# Designing a Minibinder Against a Large Polyvalent Protein Associated Domain

The target is a large polyvalent protein associated domain-containing protein from Bacteroidota.

Target sequence: MGAYTIMSNIARQRLIKEVQDEFTRTYPYLKIDFTKGKDQGRMTRSATPSDIAPSEPGDEARDLAQKLLWDELGLRDNMKINEVEVLLQYQFGLPAQVLRKSGNLWMETRMTQHWTLREQNEHGYEIDQGFR
Starting binder sequence: NLPEKVVEEYKKKLNEYLKIAREFSKEKGISLKEVLDALSVVIVLAFPKFKSDIRSVSSDPEEAERIIEKVKKETEEAMEDFLN

Here is the predicted structure of the unmutated complex.
């Protein structure tokens, strides 16, 4: 097995985390949830406290990787929530849903599947302002 | 044919990512390993997309799986060869 095993559970876990982080970095009031997918069910315990990655990339390499990752995802502000969930399921082979922050909770977007990413994120912002 | 086009598009994308990594390493003086480690998640995302594309355009599921396995090995070998 080579040093870069692109089908391993570890590689997949890294990818899922990086995608989730970049998505919420771009849309602070949204997040991607894969935990209803069967492949994620047993990986709830994070390995990050005992992270043994041989080398962590510096800020410059990480910034490059984040830009390329975002481009590879292909998400756009005007995509509807249901389209995003379908795309993510296609790309990852896992059931995916977009959650919206509602105060201190992450809520399903079941009733607003036709909203765009921008609209849903703005709604999360508006809700947050109402709690302040 | 569609499967061959999907494979060629994926390989082109993989080679472009590796080219970007090599140029960035030279430009910034950052090791090839550090840059490839950072970009590996992008490649790990691209490969499942390729699998979905192949399965979607192939009429023969067994051939699709053979292509997927061959390209998986080629991808991992390309990443290893990138370092040396």
């Amino acid at each position: 097995m080579g040093a870069y095993t692109i089908m391993s559970n570890i590689a997949r876990q890294r990818l899922i985390k990086e995608v989730q982080d970049e998505f919420t970095r771009t849309y602070p009031y949204l997040k991607i949830d894969f935990t209803k997918g069967k492949d994620q069910g047993r990986m709830t315990r994070s390995a990050t406290p005992s992270d043994i990655a041989p080398s962590e990339p510096g800020d410059e390499a990480r910034d490059l990787a984040q830009k390329l990752l975002w481009d590879e995802l292909g998400l756009r502000d005007n995509m509807k929530i249901n389209e995003v969930e379908v795309l993510l399921q296609y790309q990852f082979g896992l059931p995916a849903q977009v959650l919206r922050k509602s105060g201190n909770l992450w809520m399903e977007t079941r009733m607003t599947q036709h909203w765009t990413l921008r609209e849903q994120n703005e709604h999360g912002y508006e809700i947050d302002q109402g709690f302040r | 044919n569609l499967p061959e086009k999907v494979v060629e598009e994926y390989k082109k994308k993989l080679n472009e990512y590796l080219k970007i990594a090599r140029e960035f390493s030279k430009e910034k003086g950052i090791s090839l390993k550090e840059v490839l480690d950072a970009l590996s998640v992008v490649i790990v995302l691209a490969f499942p997309k390729f699998k979905s594309d192949i399965r979607s355009v192939s009429s023969d599921p067994e051939e699709a799986e053979r292509i997927i396995e061959k390209v998986k090995k080629e991808t991992e070998e390309a990443m290893e060869d990138f370092l040396n």

Every structure and outcome below is computed by a structure prediction model; none has been tested by experiment.

## The Helix 2 Core and Target E72

The first mutant, I30H/L45F, is predicted to weaken binding greatly, so the starting design remains the working design. Binder L45 sits on helix 2 against target L15, L69, E72, L73 and F92, while binder I30, in the loop before that helix, only comes near target E60. The mutant has no reliable predicted placement, so it offers no new contacts to compare. Phenylalanine may be too bulky for a spot where leucine is already surrounded, but the two edits cannot be separated.

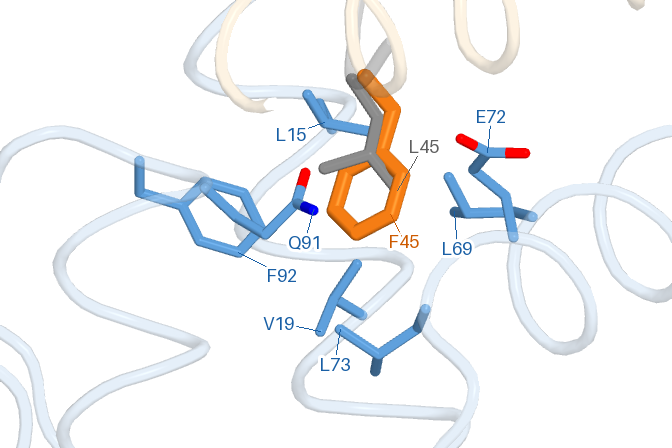
Close-up of the L45F edit, with the old side chain in gray, the new one in orange and target residues including L15, L69, E72 and F92 in blue. In every panel, a dashed line is a polar contact in that particular model; the text follows the consensus of the predictions, so the two can differ.

Next comes K13R/K33E, which is predicted to weaken binding; the working design stays as it was. On helix 1, binder K13 packs against target E72 and forms a salt bridge with it. R13 keeps the salt bridge but not the packing. Binder K33, at the start of helix 2, is merely close to target Y4, and E33 has no steady contact. Nearby, binder D37 gains a salt bridge with target R14 but loses its hydrogen bond to Y4, and binder E34 and S40 lose their packing on P57 and Y4. Since arginine preserves the charge pairing at E72, the cause may lie in these other losses.

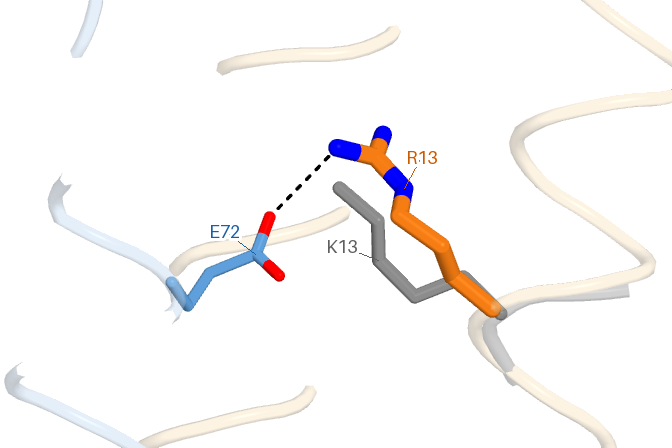
Close-up of the K13R edit beside target E72.

## The Start of Helix 2 and the Target's P57–G58 Loop

The mutant E34M/A38K is also predicted to weaken binding, and it is set aside. Binder E34 packs on target P57, and its side chain hydrogen-bonds to the backbone of G58; M34 holds neither contact. One turn along helix 2, the small binder A38 rests on target P57 and A61. K38 still touches A61 but now lies by target R62, where two positive charges probably repel. Farther along, binder K49 loses its packing on target E72 and its hydrogen bond to the E72 backbone. Either edit could be responsible.

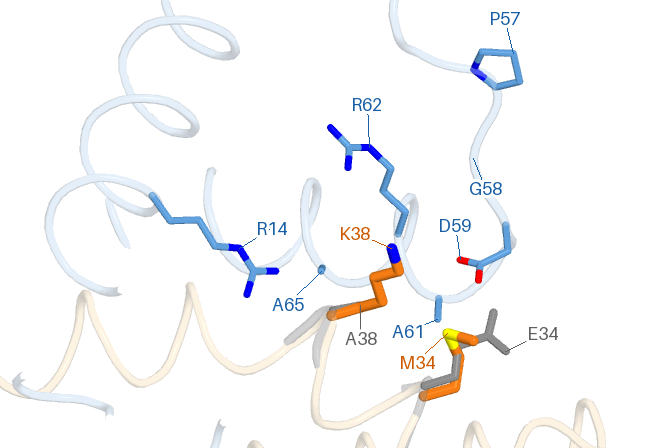
Close-up of the A38K and E34M edits near target P57, G58, A61 and R62.

## The Middle and Far End of Helix 2

With V44T/S52A, the mutant is predicted to strengthen binding, and both edits carry forward into the working design. Binder V44 packs on target I6, A11 and L15; T44 keeps A11 and L15 but gives up I6. Binder S52 uses its side chain to hydrogen-bond to the backbone of target Y90. A52 cannot do that, yet its own backbone now hydrogen-bonds to Y90 and the packing there remains. Binder V41 gains packing on target L15 and E18, while binder E80 loses its contacts with G2 and the A3 backbone. The extra packing by V41 may help, though the contacts do not show which edit matters.

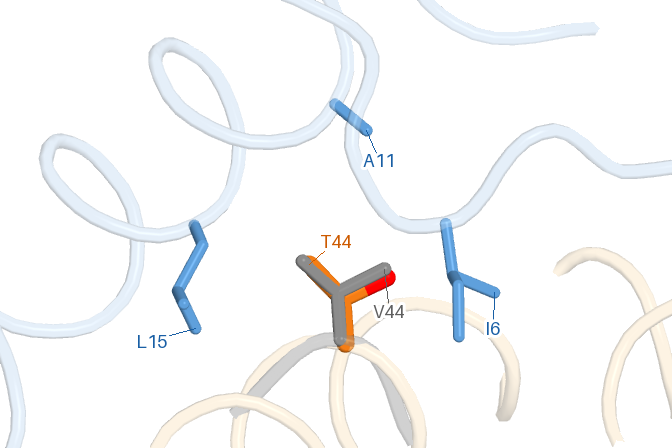
Close-up of the V44T edit near target I6, A11 and L15.

The L39H/K72H mutant is predicted to bind about as well as the working design, which is kept. Binder L39 packs on target L64, A65 and L68. H39 retains the first two, loses L68, and adds a side-chain hydrogen bond to the backbone of A61. That polar contact may offset the lost nonpolar one. On helix 3, H72 packs on target I6 and M7 just as K72 does.

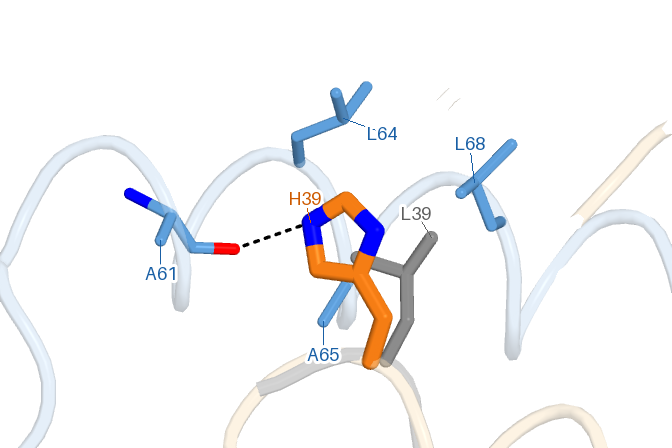
Close-up of the L39H edit among target A61, L64, A65 and L68.

In I43L/D53S, the result is a mutant predicted to weaken binding, and neither edit is kept. Binder D53, near the end of helix 2, hydrogen-bonds to target Y90 through both its backbone and its side chain. S53 only comes near Y90. Binder I43 is merely close to target I6, and L43 has no steady contact at all. The lost hydrogen bonds at Y90 are the likelier reason, because serine is smaller than aspartate and uncharged.

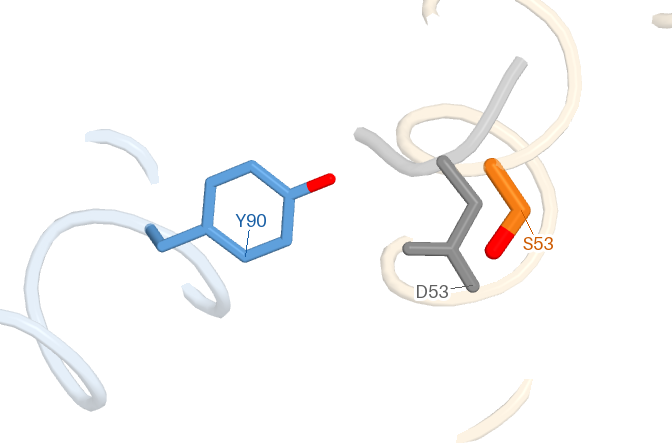
Close-up of the D53S edit beside target Y90.

## Around Target Y4, E60 and E72

Pairing F24M with L36Q gives a mutant predicted to weaken binding, so the working design is unchanged. Binder F24, on helix 1, packs on target E60 and L64; M24 keeps only L64. On helix 2, both L36 and Q36 pack on target Y4. Binder S40 gains a hydrogen bond to Y4, but D37 loses one, and binder I20 and L39 both lose their packing on L64. Glutamine's polarity may suit the face of Y4 less well than leucine does, though the loss at position 24 could also contribute.

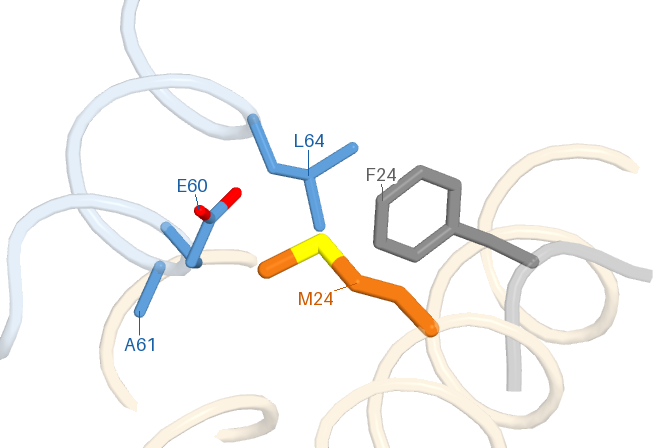
Close-up of the F24M edit near target E60, A61 and L64.

L39Y/K49L is predicted to weaken binding greatly and is not carried forward. In the working design, binder K49 forms a salt bridge with target E72, hydrogen-bonds to its backbone, and packs on both E72 and Q91. Binder L39 packs on target L64, A65 and L68. This mutant has no reliable predicted placement, so its new contacts are unknown. Leucine has no charge to pair with E72, which may explain part of the drop; the larger tyrosine may add to it.

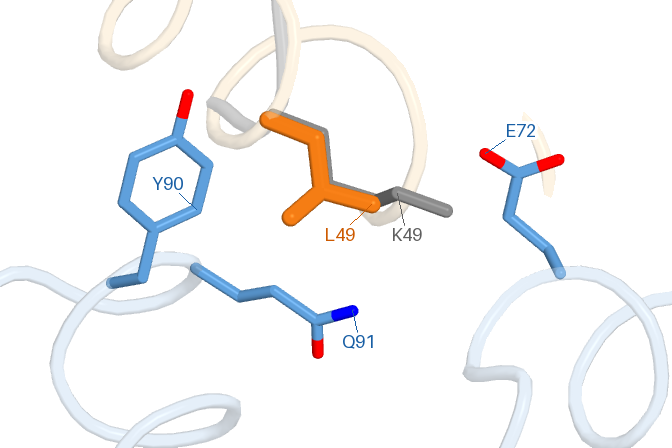
Close-up of the K49L edit, laid onto the earlier design's pose, near target E72, Y90 and Q91.

For K33L/K49R, too, binding is predicted to weaken greatly, and the working design holds. L33 now packs on target Y4, which K33 only approached. R49 keeps the salt bridge with target E72, and its side chain hydrogen-bonds to the backbones of E72 and L73 and to Q91, but K49's packing on E72 and Q91 is gone. Binder Y17 also stops packing on E72, and binder E76 on Y4. These modest losses do not explain so large a drop.

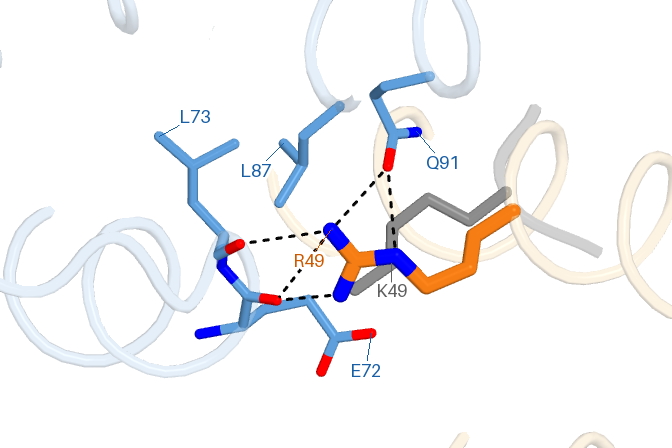
Close-up of the K49R edit near target E72, L73, L87 and Q91.

The mutant E34D/L36R is predicted to weaken binding, and neither edit is retained. D34 loses the packing on target P57 and the hydrogen bond to the G58 backbone that E34 provides, and is left merely near A61. R36 only approaches target Y4, on which L36 packs. Aspartate has the same charge as glutamate but is shorter, so reach may matter at position 34. The charged arginine may also be a poor replacement for leucine, and the pair does not tell the two effects apart.

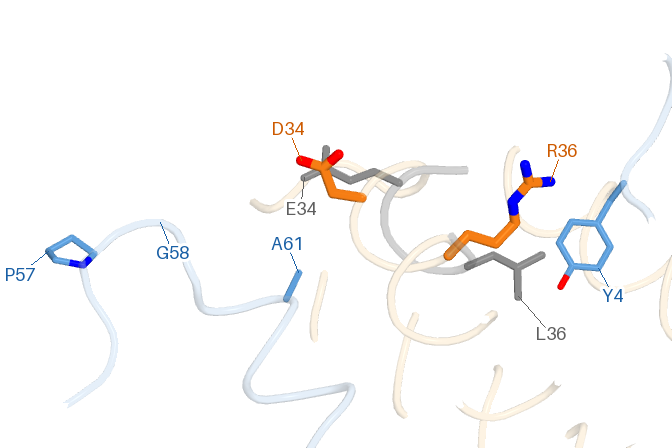
Close-up of the E34D and L36R edits near target Y4, P57, G58 and A61.

## From Target I6 and M7 to the Helix 2 Core

A46S/F47H yields a mutant predicted to weaken binding greatly, leaving the working design in place. Binder F47 packs on target I6 and M7, and H47 still touches both. Binder A46 and its replacement S46 are each only close to target E72. Elsewhere, binder Y17 loses its packing on E72, T44 its packing on A11, and K49 its hydrogen bond to the E72 backbone. Histidine is more polar than phenylalanine, so it may be a weaker partner for the nonpolar I6 and M7.

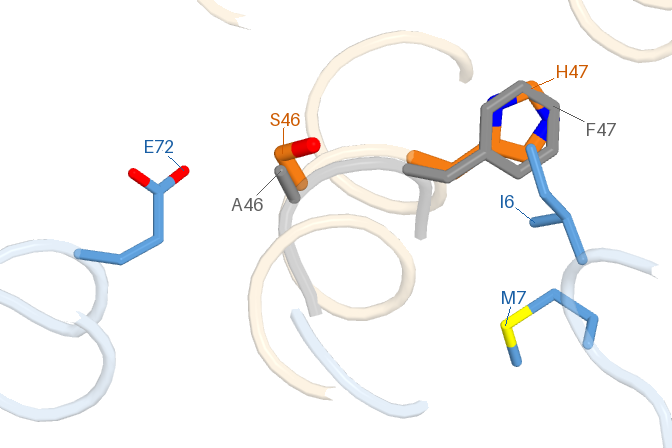
Close-up of the F47H and A46S edits near target I6, M7 and E72.

The next mutant, L39I/P48M, is predicted to strengthen binding greatly and becomes the working design. I39 keeps its packing on target L64 and A65 but gives up L68. Binder P48 is only near target Q91, whereas M48 packs on M7 and F92. Binder T44 also gains a side-chain hydrogen bond to the I6 backbone, and binder M79 packs on I6. The new nonpolar contacts of M48 are a plausible source of the gain, but the edits arrive together and the credit cannot be assigned.

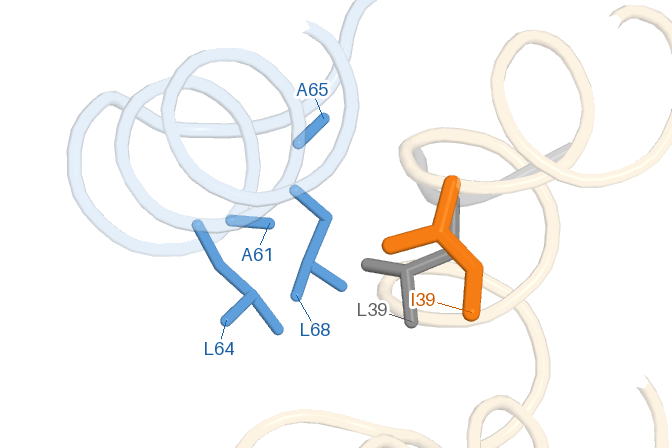
Close-up of the L39I edit among target A61, L64, A65 and L68.

I30R/A38L leaves predicted binding about the same, so the working design stands. Binder A38 packs on target P57 and A61, and its backbone hydrogen-bonds to R14; L38 keeps only A61. R30, like I30, makes no firm contact. Binder K28 gains a salt bridge with target E60, while E34 loses its hydrogen bond to the G58 backbone. Gains and losses may roughly cancel, and leucine, unlike lysine, brings no positive charge toward target R62.

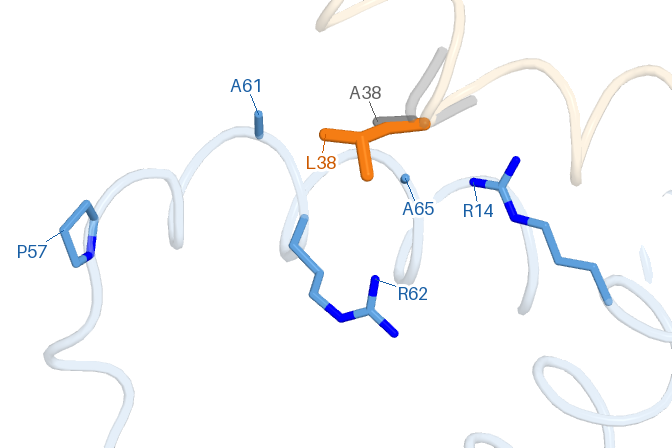
Close-up of the A38L edit near target R14, P57, A61 and R62.

L45D/F47Y makes a mutant predicted to weaken binding greatly, and it is dropped. D45 gains a hydrogen bond to target Q91 but loses the packing of L45 on L73 and F92, and its negative charge sits close to that of E72. Y47 packs on target I6 and M7 as F47 does. Placing a charge in a largely nonpolar pocket, next to a like charge, is a likely reason for the drop, though F47Y may contribute.

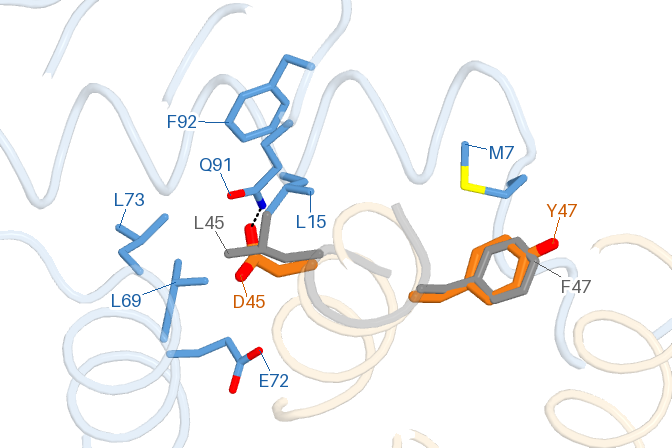
Close-up of the L45D and F47Y edits near target M7, L15, E72, Q91 and F92.

The L45Q/A52T mutant is likewise predicted to weaken binding greatly, and the working design remains. Q45 keeps most of L45's packing, losing only target L73, and gains a hydrogen bond to Q91. T52 packs on target Y90 and hydrogen-bonds to its backbone through the side chain. Around target E72, binder Y17 and V42 lose packing and K49 loses its backbone-directed hydrogen bond. Glutamine carries no charge, so its polarity among nonpolar neighbors may be costly enough.

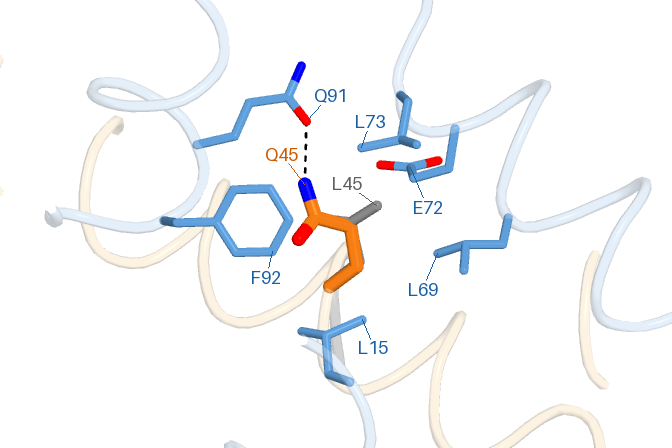
Close-up of the L45Q edit near target L15, L69, L73, Q91 and F92.

## Edges and Center of the Binding Face

With F24K/S40A, predicted binding barely changes, and the working design is kept. K24 still packs on target L64 but no longer on E60. Binder S40 packs on target Y4 and hydrogen-bonds to R14, while A40 is only near both. Binder I30 gains packing on E60. Either these edge contacts contribute little, or their effects offset one another.

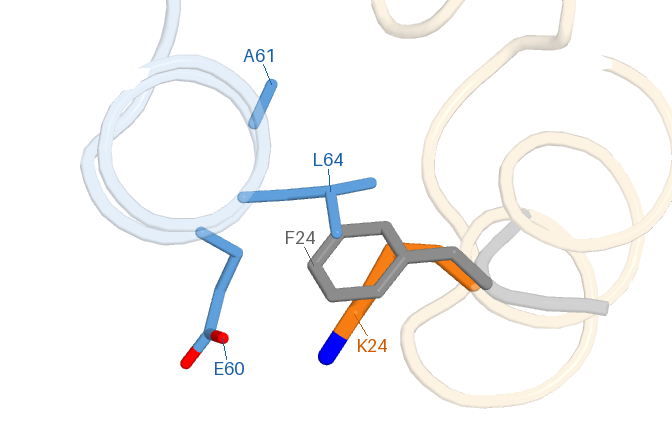
Close-up of the F24K edit near target E60, A61 and L64.

K5E/M48L is another mutant predicted to match the working design, which does not change. Position 5, on helix 1, has no steady target contact with either residue. L48 packs on target M7 and F92, just as M48 does. Both side chains are nonpolar and of similar size, which fits the result.

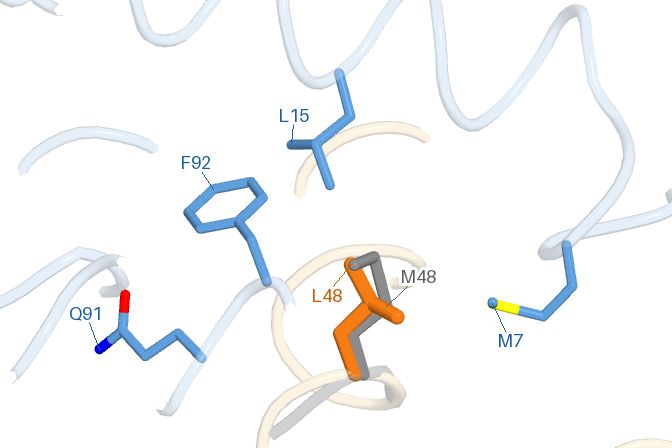
Close-up of the M48L edit near target M7, L15, Q91 and F92.

I39R/E76V is predicted to weaken binding greatly, and both edits are left behind. R39 packs on target L64 and L68 but loses A65. On helix 3, binder E76 packs on target Y4 and I6, and its side chain hydrogen-bonds to the I6 backbone; V76 keeps only Y4. A charge among nonpolar residues at position 39 and a lost hydrogen bond at 76 could each be to blame.

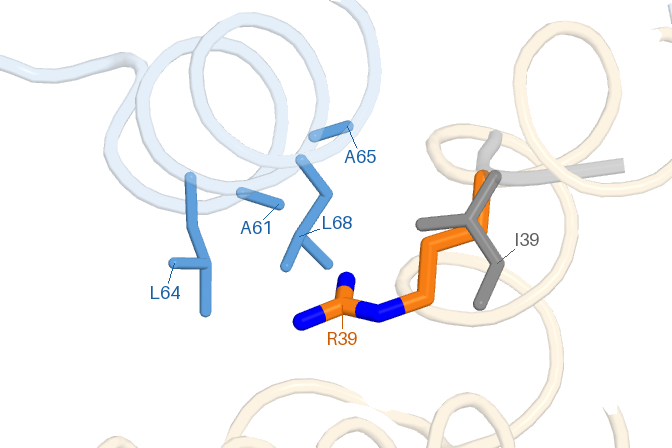
Close-up of the I39R edit among target A61, L64, A65 and L68.

Finally, V35T/L36Y is predicted to leave binding about the same, so it does not replace the working design. Y36 packs on target Y4 as L36 does and adds a side-chain hydrogen bond to the Y4 backbone. Binder V35 is only near target L64, and T35 has no steady contact. Against the gain, binder D37 loses its hydrogen bond to Y4, and I39 its packing on L64 and A65. The new contact may simply offset these losses.

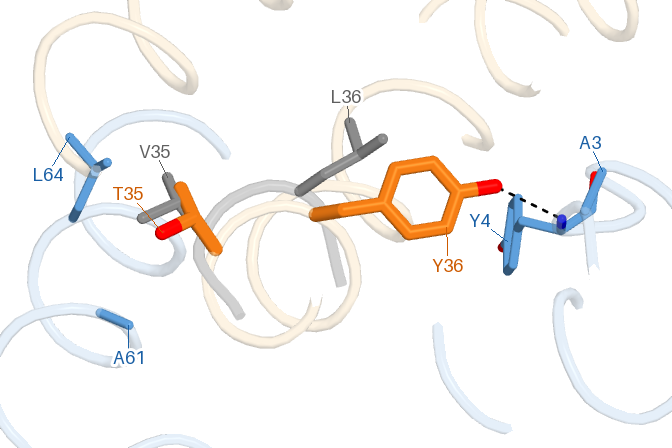
Close-up of the L36Y and V35T edits near target A3, Y4, A61 and L64.

The best design is therefore the start with V44T/S52A and L39I/P48M, and it is predicted to bind far more strongly than the start.

Final binder sequence: NLPEKVVEEYKKKLNEYLKIAREFSKEKGISLKEVLDAISVVITLAFMKFKADIRSVSSDPEEAERIIEKVKKETEEAMEDFLN

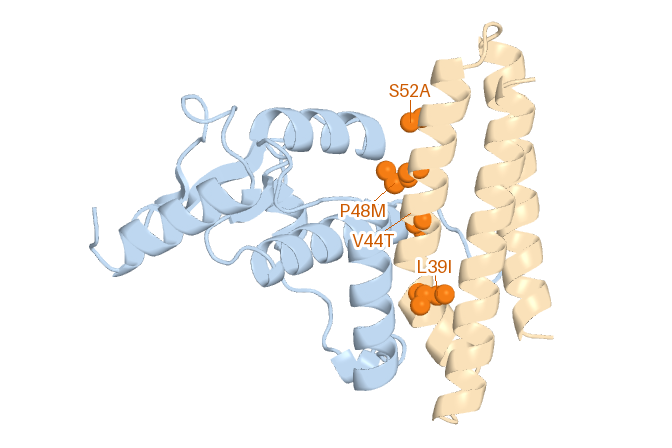
The whole final complex, with the target in pale blue, the binder in pale orange and the side chains that differ from the start as orange spheres.

## What This Target Wants from a Binder

The predictions favor a helix 2 with a nonpolar center and well-placed polar contacts around it. Position 45 is the firmest lesson: leucine fits among target L15, L69, L73 and F92, and phenylalanine, aspartate and glutamine all appear in greatly weakened mutants. Phenylalanine is favored at 47, against target I6 and M7, though histidine and tyrosine were tried only alongside other edits. At 48, methionine or leucine can cover M7 and F92. At 39, leucine and isoleucine both suit L64 and A65, and histidine is tolerated, but arginine and tyrosine look risky.

Around this center, charge and reach matter. Lysine is favored at 49 beside target E72; arginine keeps the charge yet appears in a much weaker mutant, so charge alone may not be enough. Glutamate at 34 reaches P57 and G58, and aspartate at 53 serves Y90. Glutamate at 76 bonds to the I6 backbone, though its worth is not isolated. At 36, leucine or tyrosine suits Y4 better than glutamine or arginine appears to.

Threonine at 44 and alanine at 52 are favored as a pair, with their separate shares unknown. Position 24 tolerates lysine, at least alongside S40A.

The main things to avoid are polar or charged side chains at 45, a negative charge near target E72, and a positive charge at 38, near target R62. New hydrogen bonds did not rescue the edits at 45, so a gained contact is worth weighing against the nonpolar packing it disturbs.